# Nanobody edits against a bacterial DUF374 domain-containing protein

Target: MLKKISRKLALYLLPFIGSVLIKILYKTNKKVFHAPQELSDENFIMACWHGELLMIPYAYLKYRKTPHVKLIISDHFDGTLIAKTLSYFGFGTIRGSSRRNAARALLQAIKALKEGCDLGITPDGPKGPRHEVADGIIVMAQKADVKITLVEIKPSSFWQLNSWDKFVIPKPFGTITYYISDLIDIGGLELEEARTLIKEGLLKHEQ

Starting nanobody, numbered sequentially: QVQLQESGGGLVQAGGSLRLSCAASGNIKSINAMGWYRQAPGKEREFVAAIRRRGITSYADSVKGRFTISRDNAKNTVYLQMNSLKPEDTAVYYCASSGQRYWGQGTQVTVSS

Co-folded model of the target and the binder:
């Protein structure tokens, strides 16, 4: 009973608070973009490391004012909180984190991409290891014939959690630097070649 | 900017066929996915079929096996061949591209019983 009541309150309050905090952190930081002036209108996969995820909505919204994007999110309670938070930015979700649900999530992602939806993914998530590129992003891009943009988000001042992903929270009144690549076609690459290209691209500005 | 123009709609008896066309012009190199959506009166717009530049297709379950989407890249045109039409296929059919950011004006398809 107490756990169910706490979860209801969390589902109601935390996503709204989270969305407000993300907006405040964005507004209070100066922004610097090392990014193409525009991306092609074709649909794409937007990738960033799990530890840099907090400020990703604004990387997407730079190029797509009317969002048509889904993120792959755990089907557990914490994933429901994230999904509701992202809905305030116009983002949809594809749910799945177990081995069985991961296969379903992959197929749903491929279908969404084929139909022209954008997709957000963390190549090292949801469980790591940190900065390792799982096969999923490569399979999705190749099966759906979709290009990838690689995003790094580097705040000048931040809190960093002691977690597997070393999750970064920008402090207010600093500078957030976005590095956003042009669209990359991996359609003809071997698995390990694609993995290396994505990993090196996502670590390009790592200190 | 991308401009989309549908054609080929009309009235047909149940069991009949129609072929819809959608011609794209403007910044056509930005178009990777093109597709068809439909909206019946009083209903939400729904996905019908999509095709990508390299020929990969997807279909709604309700039309799979009856509808075929194809693409002529030289003409920048996408076609929807609709066979075995049913009264429930009656709708305005819209061409769309680039993740539904560009839409045609729509073409009426009416299937009489």
């Amino acid at each position: 009973m107490l756990k169910k009541i706490s979860r209801k309150l969390a589902l109601y309050l935390l996503p709204f608070i989270g969305s407000v905090l993300i907006k405040i952190l964005y507004k209070t930081n100066k922004k610097v973009f090392h990014a193409p002036q525009e991306l092609s209108d074709e649909n794409f996969i937007m990738a960033c490391w799990h530890g840099e995820l907090l400020m990703i909505p604004y990387a997407y919204l730079k190029y797509r004012k009317t969002p048509h994007v889904k993120l792959i999110i755990s089907d557990h309670f914490d994933g429901t909180l994230i999904a509701k938070t992202l809905s305030y930015f116009g983002f949809g979700t594809i749910r799945g984190s177990s081995r069985r649900n991961a296969a379903r999530a992959l197929l749903q992602a491929i279908k969404a991409l084929k139909e022209g939806c954008d997709l957000g993914i963390t190549p090292d998530g949801p469980k790591g290891p940190r900065h390792e590129v799982a096969d999923g992003i490569i399979v999705m891009a190749q099966k759906a014939d979709v290009k990838i943009t690689l995003v790094e988000i580097k705040p000048s001042s931040f809190w960093q959690l002691n977690s597997w992903d070393k999750f970064v929270i920008p402090k207010p009144f600093g500078t957030i630097t976005y590095y956003i690549s042009d669209l990359i076609d991996i359609g003809g690459l071997e698995l390990e070649e694609a993995r290396t290209l994505i990993k090196e691209g996502l670590l390009k500005h790592e200190q | 900017q991308v401009q989309l123009q549908e054609s080929g709609g009309g009235l047909v008896q149940a069991g009949g066929s129609l072929r819809l066309s959608c011609a794209a012009s403007g910044n056509i190199k930005s178009i990777n996915a093109m597709g068809w959506y439909r909206q019946a009166p009083g209903k939400e717009r729904e996905f019908v079929a999509a095709i990508r530049r390299r020929g990969i297709t997807s279909y709604a379950d309700s039309v799979k096996g009856r509808f075929t989407i194809s693409r002529d890249n030289a003409k920048n045109t996408v076609y929807l061949q609709m066979n075995s039409l049913k009264p429930e296929d009656t709708a305005v059919y819209y061409c769309a591209s680039s993740g539904q950011r560009y839409w045609g004006q729509g073409t009426q398809v009416t299937v009489s019983s």

Every structure here, and every gain or loss in binding, is a computed estimate rather than a measurement.

## The CDR loops and their charged partners

Q: What does Asn32→Tyr + Arg52→Lys do to the starting design, our first template?

A: Predicted binding is reduced. In CDR1, Asn32 lies against target Glu42 and hydrogen-bonds to the Asp145 backbone. In CDR2, Arg52 bonds to target Asn43 and the backbones of Leu113, Ala144 and Asp145. Lysine may be unable to span that network, but the mutant has no reliable pose to confirm this.

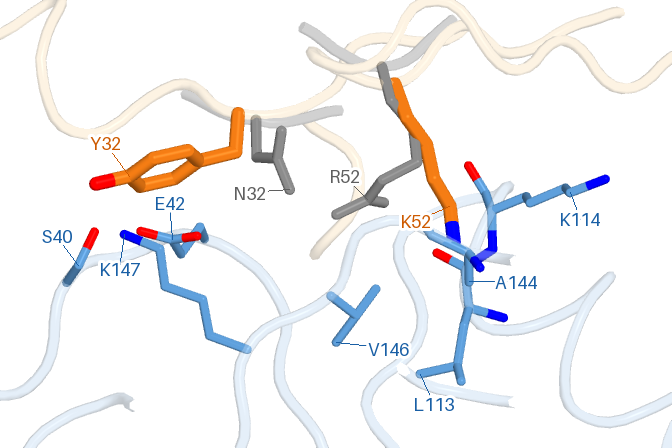
Arg52→Lys + Asn32→Tyr overlaid on the template's pose near target Glu42, Leu113 and Ala144, with old side chains gray, new ones orange and target residues blue. These views use one predicted model apiece and draw its polar contacts as dashes; the text counts only contacts that most of the models share.

Q: How does Ala33→Leu + Arg52→Asn + Gln100→Leu compare?

A: It comes out ahead in the prediction and becomes the template. Leu33 rests against target Glu115, where alanine only grazed nearby residues. Asn52 trades arginine's network for a hydrogen bond to target Asp145, and in CDR3, Leu100 gives up glutamine's bond to target His68 while meeting Gly116. Closer packing may outweigh the lost bonds, though no edit is tested alone.

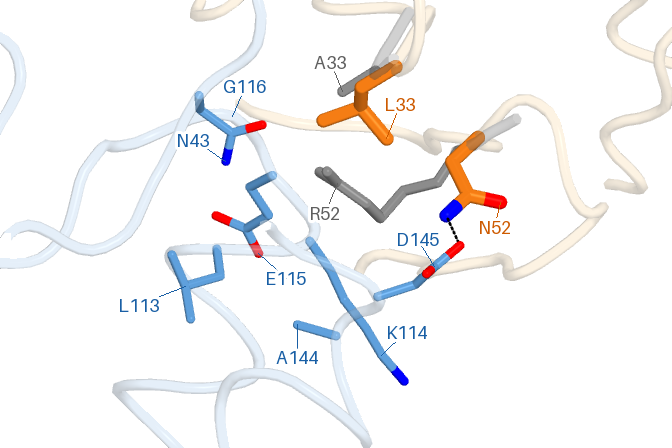
Arg52→Asn + Ala33→Leu beside target Lys114, Glu115 and Asp145.

Q: What about Asn52→Phe + Ser58→Thr + Arg101→Glu?

A: The predicted effect is strongly negative, and the mutant cannot be placed with confidence. Phenylalanine cannot keep Asn52's bond to target Asp145, and threonine adds a branch beside target Lys114. Glu101 would remove a like-charge pairing with target Arg64, but any benefit fails to rescue the combination.

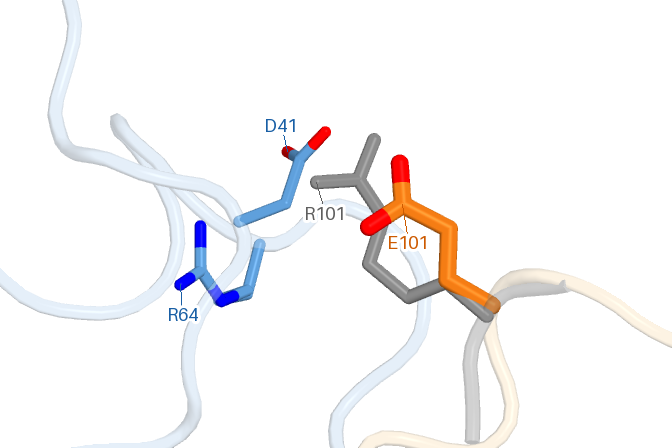
Arg101→Glu overlaid on the template's pose near target Asp41 and Arg64.

Q: Within CDR2, what follows from Arg54→Gln + Ile56→Asn + Ser58→Arg?

A: Predicted binding is sharply reduced, with no dependable pose. The template's Arg54 forms a salt bridge with target Asp145, while Ile56 lies across target Lys114 and Asp145. The edits remove that positive charge and nonpolar surface, and put arginine near the positive Lys114. Any of these could be costly.

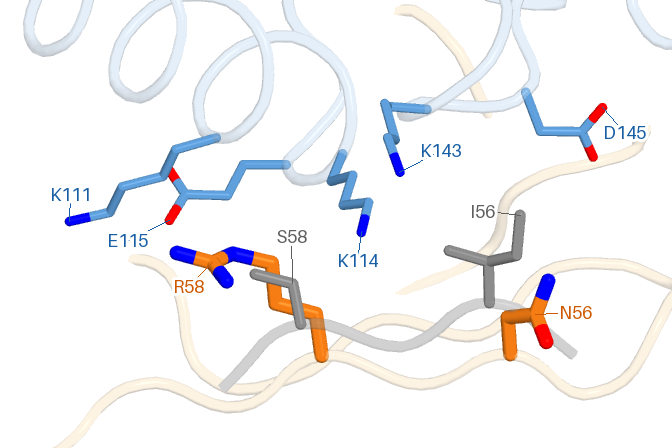
Ser58→Arg + Ile56→Asn near target Lys111, Lys114 and Asp145.

Q: How does Ser30→Tyr + Thr57→Ser + Gly99→Asp fare?

A: It falls behind in the prediction. Asp99 gains a salt bridge with target Arg64 and a hydrogen bond to His68, but sits near the like-charged Asp118, which may offset them. Tyr30 loses serine's contact with target Asp41, and position 57 hardly reaches the target either way.

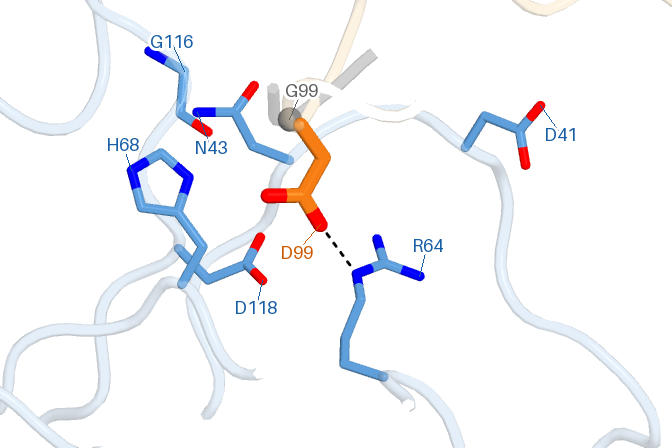
Gly99→Asp among target Arg64, His68 and Asp118.

## CDR2 and the target's Lys114 and Asp145

Q: What happens with Asn52→Phe + Arg54→Phe?

A: The pair is predicted to destabilize the complex greatly, and no trustworthy pose emerges. Both original side chains engage target Asp145, by hydrogen bond and salt bridge respectively. Phenyl rings offer neither, probably leaving the carboxylate poorly partnered.

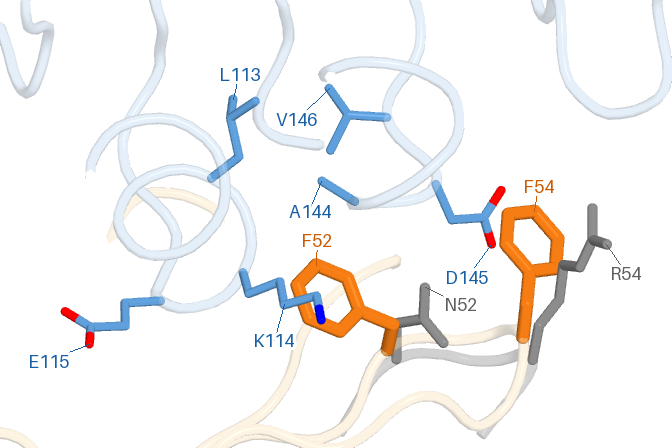
Arg54→Phe + Asn52→Phe overlaid on the template's pose around target Lys114 and Asp145.

Q: And with Ile56→Ser + Gly99→Asn?

A: This mutant comes out far behind in the prediction, its placement uncertain. Serine has little of the nonpolar surface that Ile56 lays against target Lys114 and Asp145. Asparagine adds a polar group where Gly99 only skims target His68 and its surroundings. Their effects cannot be separated.

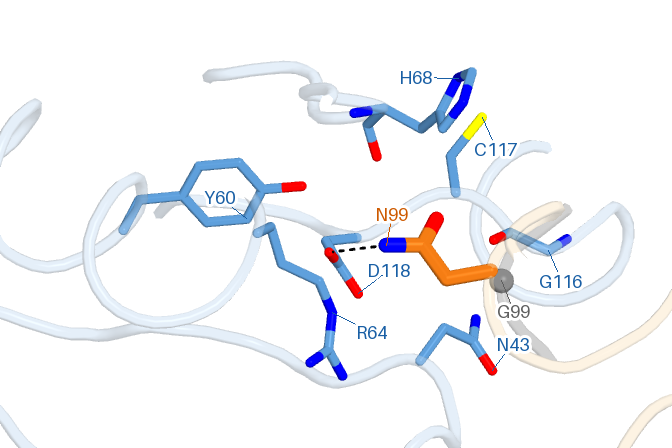
Gly99→Asn near target Asn43, Arg64, His68 and Asp118.

Q: What is the effect of Ile56→Trp + Ser58→Tyr?

A: Predicted binding is reduced. Trp56 keeps isoleucine's contact with target Asp145 but loses Lys114, which Tyr58 touches just as serine did. The rings find no new partners, suggesting that extra bulk buys little here.

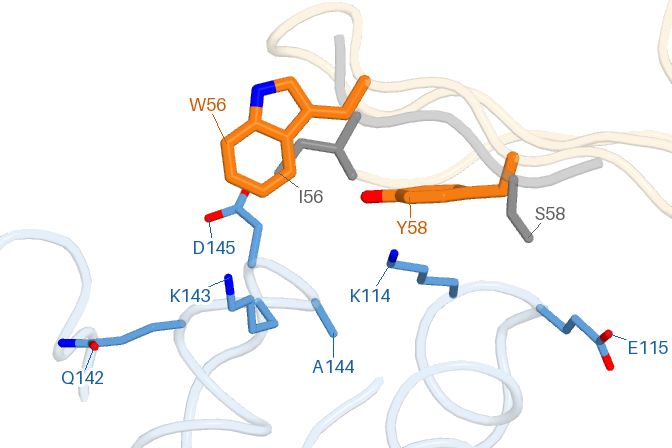
Ile56→Trp + Ser58→Tyr beside target Lys114, Glu115 and Asp145.

## CDR1, CDR3 and the target's Asp41–Glu42 loop

Q: What does Asn32→Tyr do alone?

A: The predicted effect is large and negative. Tyr32 retains asparagine's contact with target Glu42 and adds hydrogen bonds to Asp145, including its backbone. These contacts do not explain the loss, a reminder that extra bonds need not make a better design.

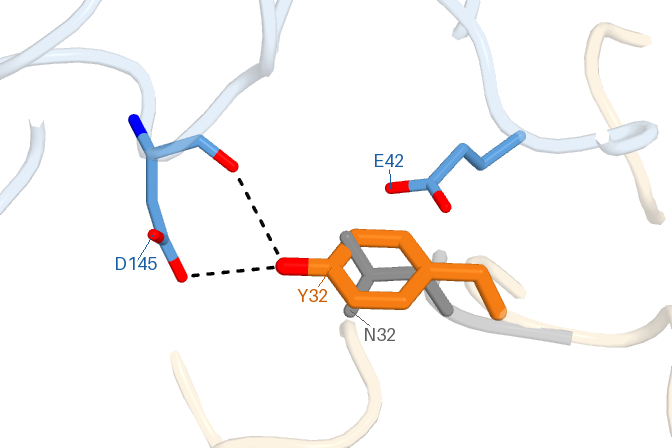
Asn32→Tyr between target Glu42 and Asp145.

Q: What about Ser98→Gly?

A: Predicted binding is improved, and the edit joins the template. Ser98 presses against target Asp41, whereas glycine only brushes it. With no contact gained, a plausible explanation is that glycine relieves crowding or lets CDR3 bend more comfortably.

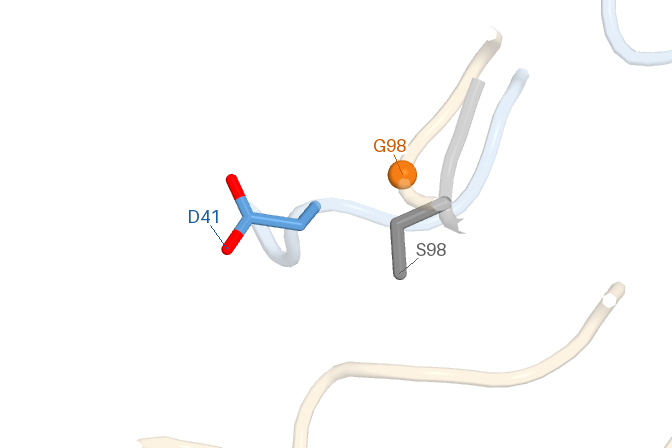
Ser98→Gly next to target Asp41.

Q: How does Gly99→His + Tyr102→Arg perform?

A: It is predicted to stabilize the complex, so both edits are carried forward. Where glycine made only glancing contact, His99 nestles among target Asn43, Arg64, His68 and Asp118. It hydrogen-bonds to Arg64, Asp118 and the backbones of His68 and Asp41. Histidine can both donate and accept hydrogen bonds, which may suit this mixed-charge site.

Arg102 replaces tyrosine's hydrogen bond to target Asp41 with a salt bridge, and the binder's Ser58 gains bonds to target Lys111 and Glu115. The credit belongs to the pair of edits.

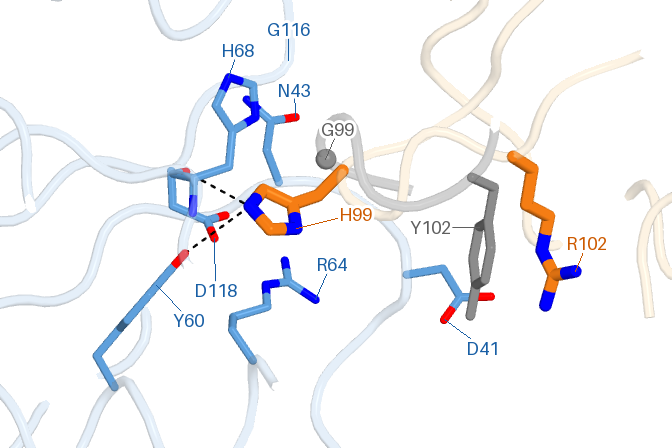
Gly99→His + Tyr102→Arg with target Asp41, Arg64, His68 and Asp118.

## Around the target's His68 and Lys114–Gly116

Q: Where does Leu33→Ile + His99→Gly + Leu100→Phe land?

A: Behind the template in the prediction. Gly99 keeps only a backbone bond to target His68 in place of histidine's network. Ile33 meets target Gly116 but loses leucine's contact with Lys114 and backbone bond to Glu42. Phe100 reaches target His68, where leucine had no lasting partner, but this apparently cannot compensate.

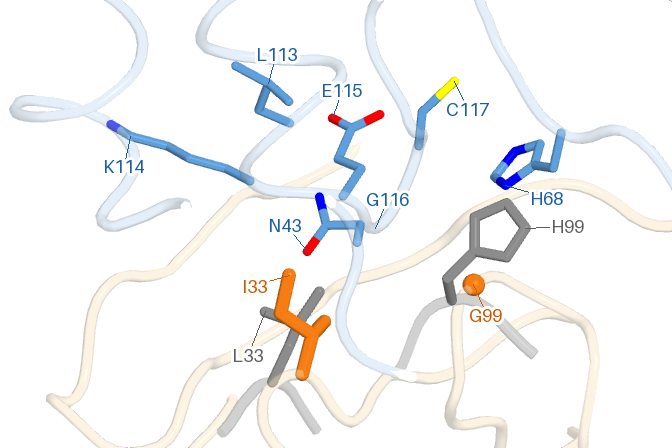
His99→Gly + Leu33→Ile near target His68, Lys114 and Gly116.

Q: What results from Leu33→Tyr + Ser58→Tyr + Arg101→His?

A: Predicted binding is greatly reduced, and the pose is unresolved. Large rings replace Leu33, beside target Lys114, and Ser58, which bonds to target Lys111 and Glu115. They may not fit, and histidine may be too short to keep Arg101's current bond to target His68.

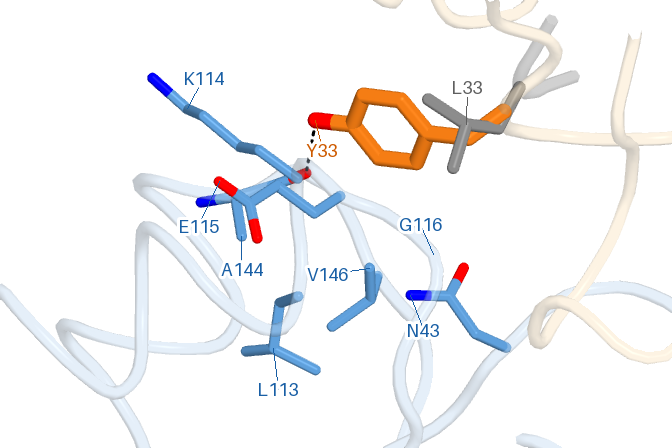
Leu33→Tyr near target Asn43, Lys114 and Glu115.

Q: How about Asn52→Thr + Leu100→Ile?

A: The predicted effect is strongly negative. Thr52 still bonds to target Asp145, and Ile100 gains contact with target His68 and Gly116. However, the binder's Ser58 loses its bonds to target Lys111 and Glu115. A shift in seating may be responsible, though the contacts only partly explain so large a drop.

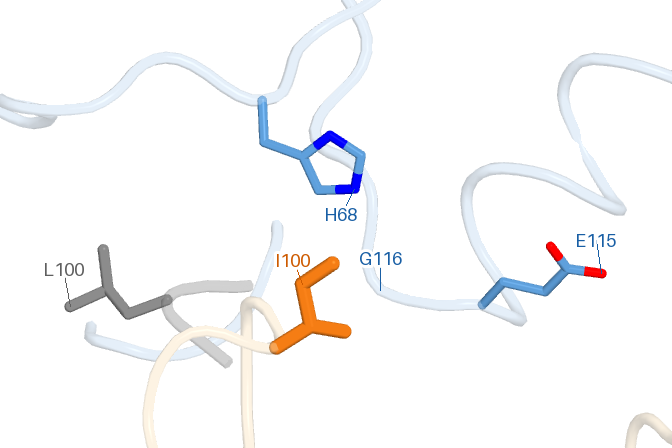
Leu100→Ile near target His68, Glu115 and Gly116, with the old binder overlaid on the new pose.

## The Glu42 side of the interface

Q: What does Ser30→Arg + Ile56→Phe + Gly98→Ser do?

A: It trails far behind in the prediction, without a credible pose. Arg30 brings positive charge near target Glu42, which serine only grazes, and Phe56 puts a ring where isoleucine meets target Lys114. Ser98 restores a side chain whose removal helped earlier, making it one suspect among the three.

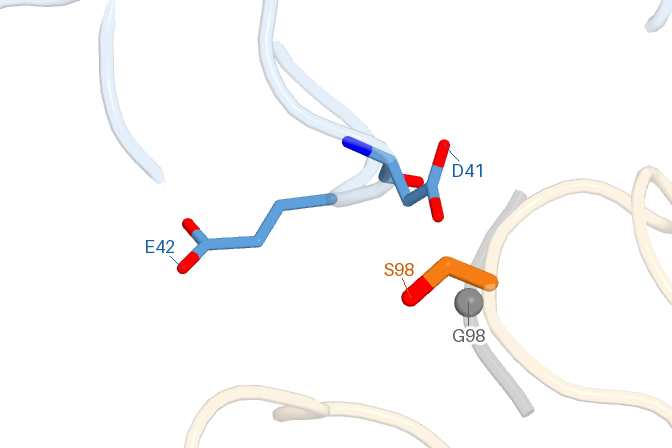
Gly98→Ser beside target Asp41 and Glu42.

Q: And Gly98→Ala by itself?

A: It is predicted to destabilize the complex substantially. Ala98 presses on target Glu42, which glycine only brushes, and the binder's His99 loses its backbone bond to target Asp41. Together with the serine results, this suggests that even a small side chain disturbs the loop's fit.

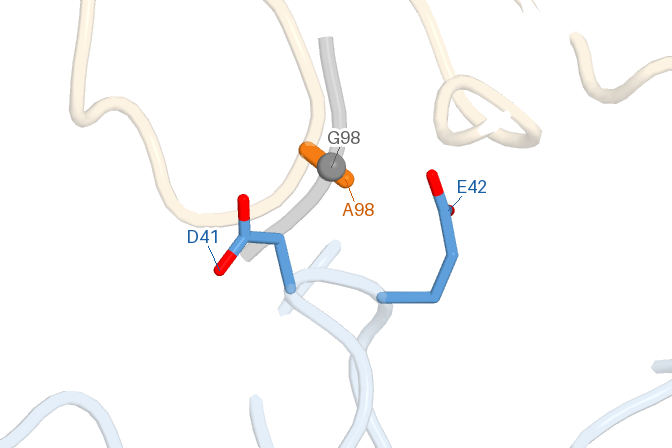
Gly98→Ala beside target Asp41 and Glu42.

Q: What comes of Leu33→Arg + Ser58→His?

A: Predicted binding is much reduced. Arg33 keeps the backbone bond to target Glu42 but exchanges contact with Lys114 for Gly116, perhaps because like charges repel. His58 still touches target Lys114 yet lacks serine's bonds to Lys111 and Glu115. The binder's Ile56 also loses Lys114, so the hold on this helix appears to loosen.

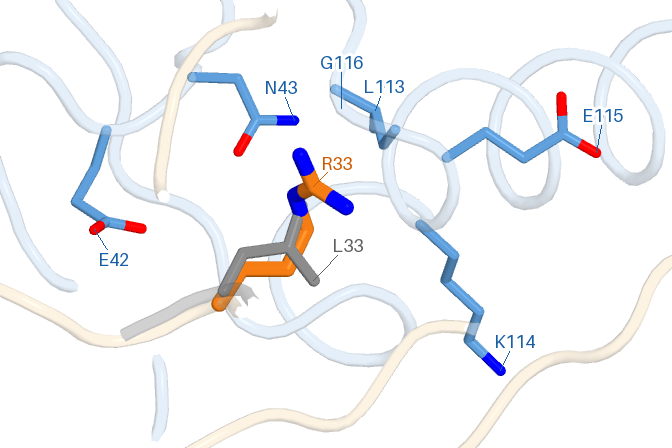
Leu33→Arg near target Glu42, Lys114 and Gly116.

## The whole interface

The best design carries Ala33→Leu + Arg52→Asn + Ser98→Gly + Gly99→His + Gln100→Leu + Tyr102→Arg. It comes out far ahead of the start in the prediction, with a confidently modelled interface.

Final nanobody: QVQLQESGGGLVQAGGSLRLSCAASGNIKSINLMGWYRQAPGKEREFVAAINRRGITSYADSVKGRFTISRDNAKNTVYLQMNSLKPEDTAVYYCASGHLRRWGQGTQVTVSS

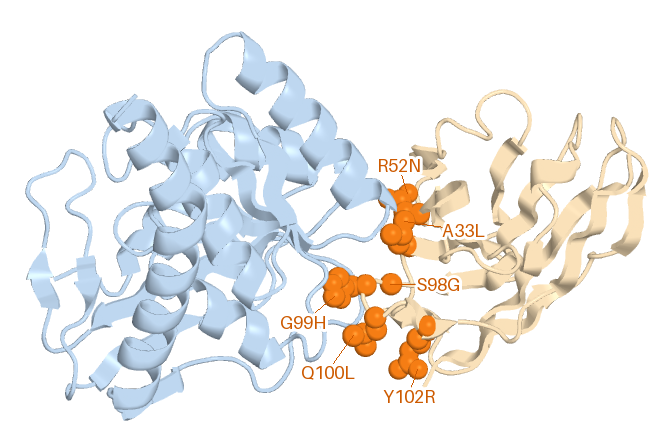
The final complex, with the target pale blue, the binder pale orange and side chains that differ from the start as orange spheres.

Along the target's Lys111–Glu115 stretch, the predictions favor medium-sized nonpolar side chains, Leu33 and Ile56, against Lys114. They also favor a small hydrogen-bonding Ser58 facing Lys111 and Glu115, with framework Phe47 resting on Glu115. At target Asp145, they favor polar Asn52 and positive Arg54.

In CDR3, the preferred arrangement has glycine at 98, histidine at 99 bridging target Arg64 and Asp118, Arg101 bonding to target His68, and Arg102 pairing with target Asp41. Leu100 has no lasting contact, so its role is unclear.

The clearest things to avoid, each tested alone, are tyrosine in place of Asn32 beside target Glu42, and alanine or serine at binder position 98. Mutants with aromatic rings at 33, 52, 54, 56 or 58 also fare worse in the predictions, although those edits always come with others.